Interviewer: How does an antibody grip a helical surface where acidic side chains mingle with a lysine and nonpolar patches? The target is an ACB domain-containing protein from Gnathostomata.

Target: VWFKGESDIFKASVGKVSRFPSNDMMLKFYSYYKQATLGPCNIPRPGFWDAVGKAKWDAWNSLGDMEKEEAMSAYVDEMKLVGSTPTIF

Starting Fv: VH: EVQLVQSGAEVKKPGSSVKVSCKASGYTFFNYWLHWVRQAPGQGLEWIGYIHSLLDRIKYAQKFQGRVTLTSDKSTSTAYMELSSLRSEDTAVYYCARAERPDRGFDVWGQGTTVTVSS VL: DIQMTQSPSSLSASVGDRVTITCRASEHIRNHLSWYQQKPGKVPKLLIYNANNLAEGVPSRFSGSGSGTDFTLTISSLQPEDVATYYCQHVSSDGATFGQGTRLEIK

Predicted starting complex, target first:
């Protein structure tokens, strides 16, 4: 049930919610997707100049050692709540 | 500069409620775990619960289940802890603290909020 | 809830001594153990995370060891500024529990 790629919808440099679909929602999907496909965050945190990259990294890193299967389930559960067919992530 | 700044001291009567705020700055608030801890006078540290605002994950220590509510406002980077049905043994300093990961310790602490419950 | 038991409850030692504080978990917690220092009148400060990783800015005389259920905090050469209460903590996605604390004083 995995989808490849990343959505360009994740634009927020500071993660501020503006509207639906919100930056927060996109970051949540991003974090579960990265955890489910690559496992725990294992890359260096982006530098201070990359606010969007830092927000994405922080979201992924915050999942810690969450198992890939749990991340997959969380991603799917979130998709069900928004009532949408998953897009390529 | 990463900071957690809490609301001021409270004096409350038994049976009432208190709501303590914790405003974060210098980091992406909603991407971190925010914990609440209290310390009664002369006593040790006691964990109350956590909230992760992005993931909408909340957990309470069993002792506080049913009396505590953790909330947050992502737009103001502020977390709140509300404790109801206050008793004198709830007199304590209440701290907020952040964690980067679920299994890492709390690297930044708020200054603490003294809550005094007396008749 | 997991219980964390520290030993000793208090101890007194001389400057330069090697100090050891232990922490026992009521069940296996892998390396999900942190240590904190709290000086009188101050907020707690993280010393060690994940059992043996030194937090940023913490002097190298502090170290942690152990896994599973038995953990140790060691101060290799006690300094006057190390007077404090020390707490161990289990923390995971299931929640957190602090030990009861160990008060350290200088003889």

Designer: It has to cover nonpolar surface without stranding charges. All structures and outcomes here are computed predictions, not measurements. HC and LC mark the binder's heavy and light chains, each numbered sequentially.

Interviewer: The first step is N to I at position 31 of HC. What happens?

Designer: Predicted binding holds level, and the parent sequence stays. This CDR-H1 residue trades a hydrogen bond to the target's A55 backbone for nonpolar contact, still touching target D58 and A59.

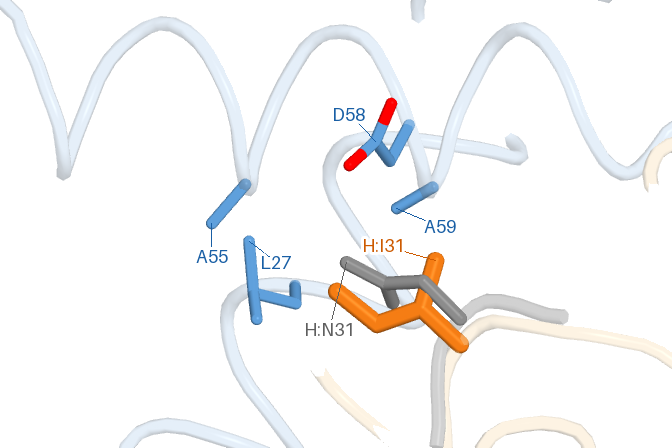
HC N to I at position 31 near target A55, D58 and A59, with the old side chain gray, the new orange and target residues blue. Here and below, any dashes link polar atoms that lie close in one sampled model; the description keeps to bonds found in a majority of the models.

Interviewer: What about HC H to F at position 52 with L to F at position 54?

Designer: The pair underperforms in silico and is dropped. In CDR-H2, F52 touches target S62 but cannot hydrogen-bond as histidine does, while F54 gives up target D24 and a backbone hydrogen bond to K28. Either loss could matter.

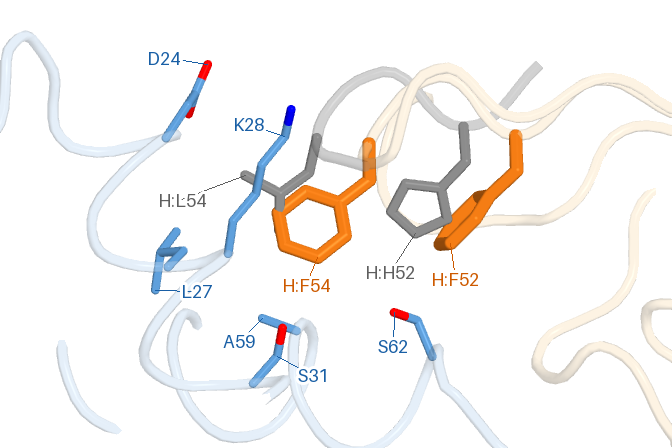
HC H to F at position 52 and L to F at position 54, near target D24, K28 and S62.

Interviewer: And HC L to F at position 55?

Designer: That is predicted to strengthen binding, and it enters the parent sequence. Leucine meets target Y32 and L63; the ring also reaches K28 and S31, plausibly covering this patch more fully.

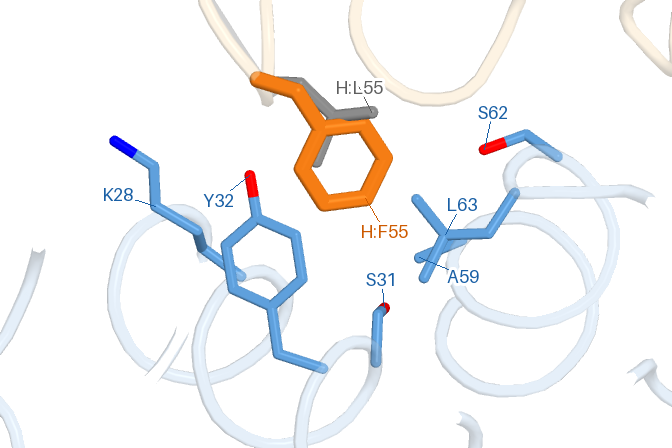
HC L to F at position 55, near target K28, S31, Y32 and L63.

Interviewer: HC F to T at position 55?

Designer: The modelled interface fares about the same, so phenylalanine stays. Threonine retains only target Y32, and the contacts don't explain why it keeps pace.

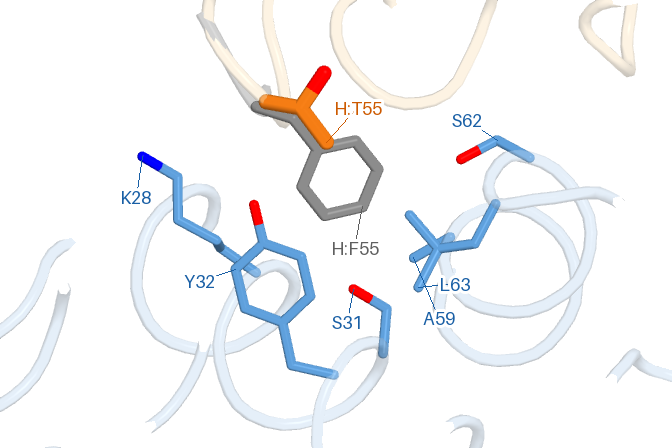
HC F to T at position 55, near target Y32 and L63.

Interviewer: How about HC L to W at position 54 with F to W at position 55?

Designer: The modelled interface deteriorates sharply, and neither is kept. The tryptophans add hydrogen bonds to target D24 and S62, but HC F30 loses target D24 and L27, and HC N31 its bond to target A55. Their bulk may displace CDR-H1.

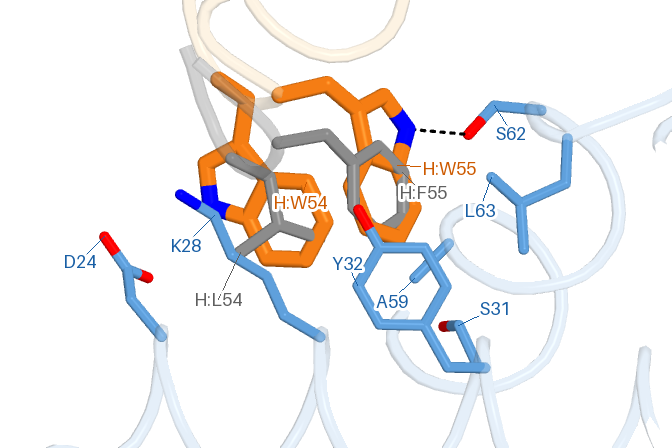
HC L to W at position 54 and F to W at position 55, near target D24, Y32 and S62.

Interviewer: HC L to G at position 54 with R to H at position 101?

Designer: This step is predicted to diminish binding greatly and is discarded. Glycine makes a backbone hydrogen bond to target K28 but has no side chain to cover D24, L27 and A59. In CDR-H3, histidine keeps target G64 but loses arginine's hydrogen bond to N61. The two effects can't be separated.

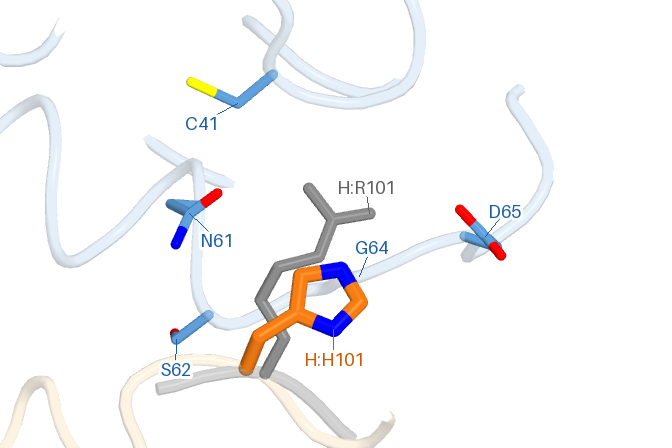
HC R to H at position 101, near target N61 and G64.

Interviewer: HC L to N at position 54 with F to Y at position 55?

Designer: It underperforms badly in silico, so the parent sequence stands. Both swaps add polarity where nonpolar side chains met the target, but the predicted placement is too uncertain to explain the result.

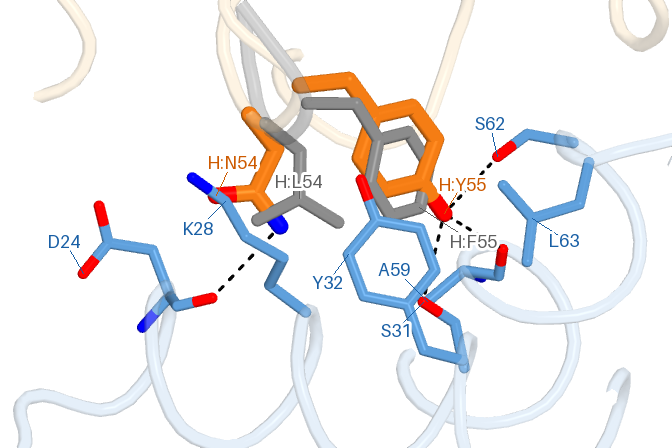
HC L to N at position 54 and F to Y at position 55, with target K28, Y32 and L63.

Interviewer: What of HC F to I at position 55 with P to A at position 102?

Designer: The modelled interface improves, and both carry forward. Isoleucine lies against target K28, Y32 and L63, and its backbone hydrogen-bonds to Y32. Proline rested on target L63; alanine, which has the amide hydrogen proline lacks, bonds backbone to backbone with target S62. This step alone can't divide the credit.

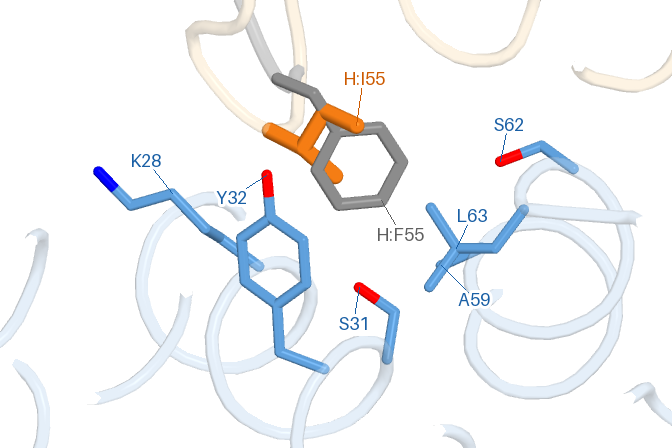
HC F to I at position 55, near target K28, Y32 and L63.

Interviewer: And HC I to F at position 55, keeping that alanine?

Designer: The swap is predicted to weaken binding, so isoleucine stays. The ring regains target S31, but the backbone bond to Y32 goes, HC W33 leaves target L63, and HC R57 leaves target M66. Isoleucine may let its neighbours settle better.

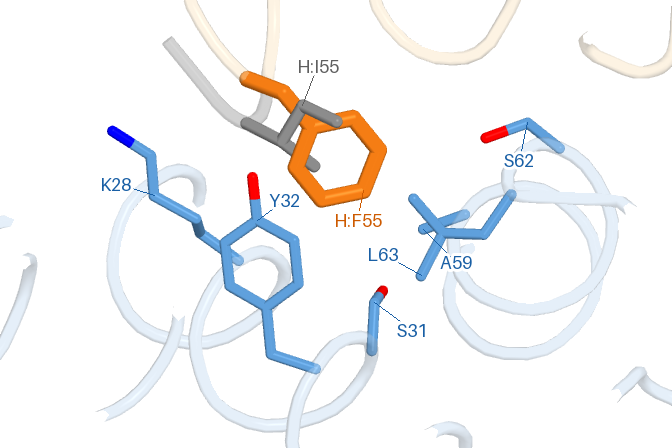
HC I to F at position 55, near target S31, Y32 and L63.

Interviewer: HC N to I at position 31 together with I to F at position 55?

Designer: They roughly tie with the parent sequence in silico and aren't adopted. HC N31 only grazes the target here, whereas isoleucine sits against target A55, D58 and A59. That may offset HC F55 lacking the bond to target Y32.

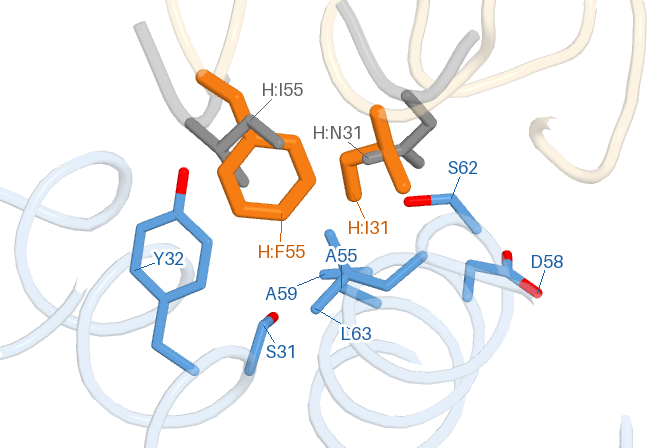
HC N to I at position 31 and I to F at position 55, near target Y32, A55 and D58.

Interviewer: HC T to S at position 28?

Designer: Predicted binding is essentially unchanged, and threonine remains. Neither residue makes lasting contact with the target.

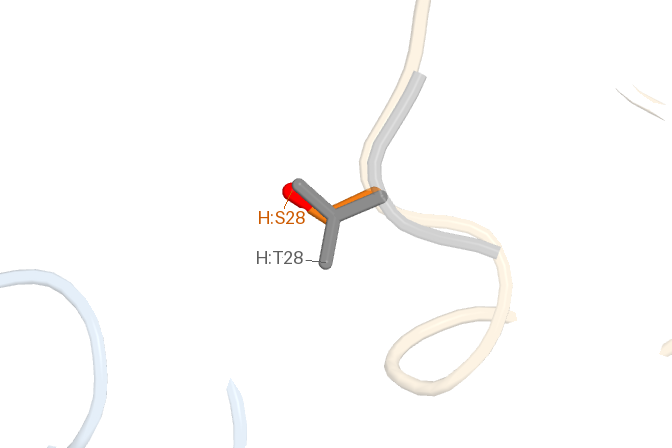
HC T to S at position 28, with no target residue near enough to draw.

Interviewer: And HC N to I at position 31 alone, on this parent sequence?

Designer: The modelled interface deteriorates, so asparagine stays. Isoleucine again meets target A55, D58 and A59, but HC W33 and R57 lose target L63 and M66, respectively. Since this swap was neutral in the starting design, its effect seems to depend on the surrounding loops.

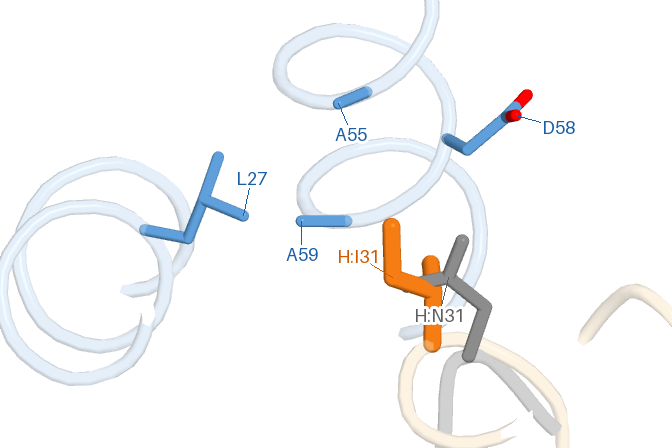
HC N to I at position 31, near target A55, D58 and A59.

Interviewer: What about HC F to S at position 29 with LC D to Y at position 94?

Designer: Together they are predicted to boost binding, and both join the parent sequence. The CDR-L3 aspartate sat near target E70, acid beside acid; tyrosine instead leans against E70 and hydrogen-bonds to it. Relieved repulsion is a plausible cause. HC position 29 has no stable target contact either way, yet nearby HC N31 gains hydrogen bonds to target S62 and the D58 backbone, so serine might contribute indirectly.

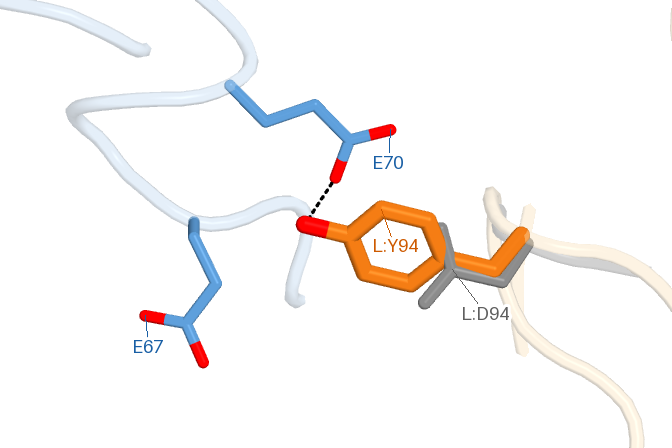
LC D to Y at position 94, near target E67 and E70.

Interviewer: HC T to S at position 28 with I to F at position 55?

Designer: That combination underperforms in silico and is set aside. Serine stays off the target. Phenylalanine adds target S31 and L63 but forfeits the backbone bond to Y32, and HC N31 loses its new hydrogen bonds.

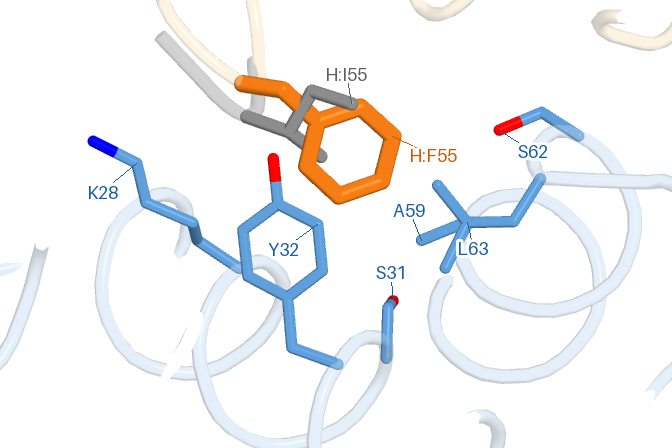
HC I to F at position 55, near target S31, Y32 and L63.

Interviewer: And HC I to F at position 55 by itself?

Designer: It is predicted to diminish binding, so isoleucine is retained. The ring spreads onto target S31, A59 and L63, yet the Y32 bond disappears again, along with HC R57's contact with target M66. Touching more residues apparently doesn't compensate.

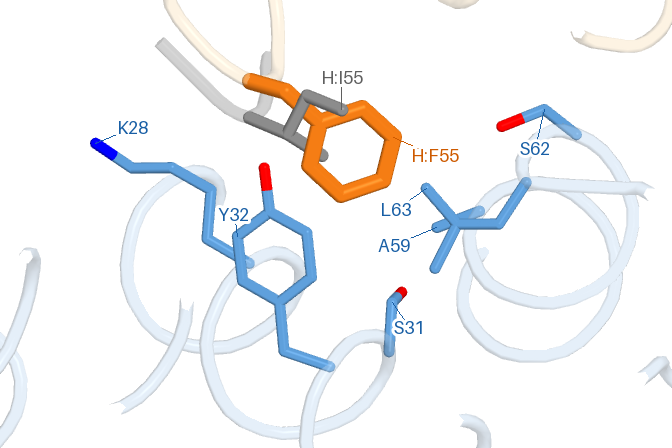
HC I to F at position 55, near target Y32, A59 and L63.

Interviewer: Which design comes out best?

Designer: The one with HC S29, I55 and A102 and LC Y94. It far outperforms the start in silico, with a confidently predicted interface.

Final design: VH: EVQLVQSGAEVKKPGSSVKVSCKASGYTSFNYWLHWVRQAPGQGLEWIGYIHSLIDRIKYAQKFQGRVTLTSDKSTSTAYMELSSLRSEDTAVYYCARAERADRGFDVWGQGTTVTVSS VL: DIQMTQSPSSLSASVGDRVTITCRASEHIRNHLSWYQQKPGKVPKLLIYNANNLAEGVPSRFSGSGSGTDFTLTISSLQPEDVATYYCQHVSSYGATFGQGTRLEIK

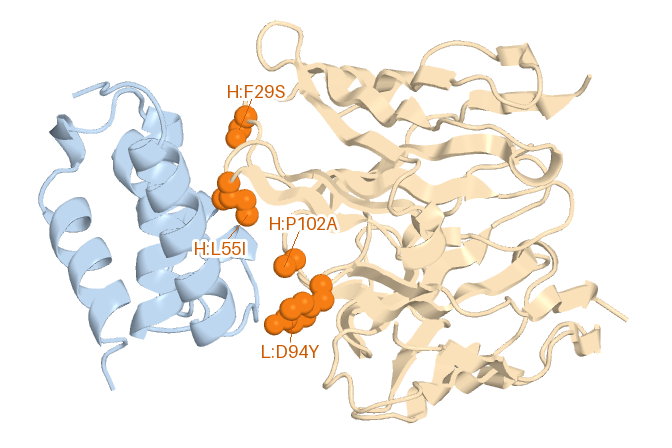
The whole final complex, target pale blue and binder pale orange, with side chains that differ from the start as orange spheres.

Interviewer: So what does this target want from a binder?

Designer: The predictions favor medium-sized aliphatic side chains in CDR-H2: HC L54 against target D24 and L27, and HC I55 against target K28 and Y32, with its backbone bonded to Y32. Around target N61 and S62, they favor hydrogen-bond partners: HC N31, W33, R101 and the backbone of A102. Complementary charges surround these, pairing HC K74, D56 and R57 with target D24, K28 and E70, respectively, and LC R30 with target D65. Neutral donors, LC H32, S93 and Y94, also meet the target's acids.

They argue against an acid at LC position 94, phenylalanine replacing HC I55, and aromatic, tiny or polar replacements for HC L54, although positions 54 and 94 were only ever changed alongside another swap.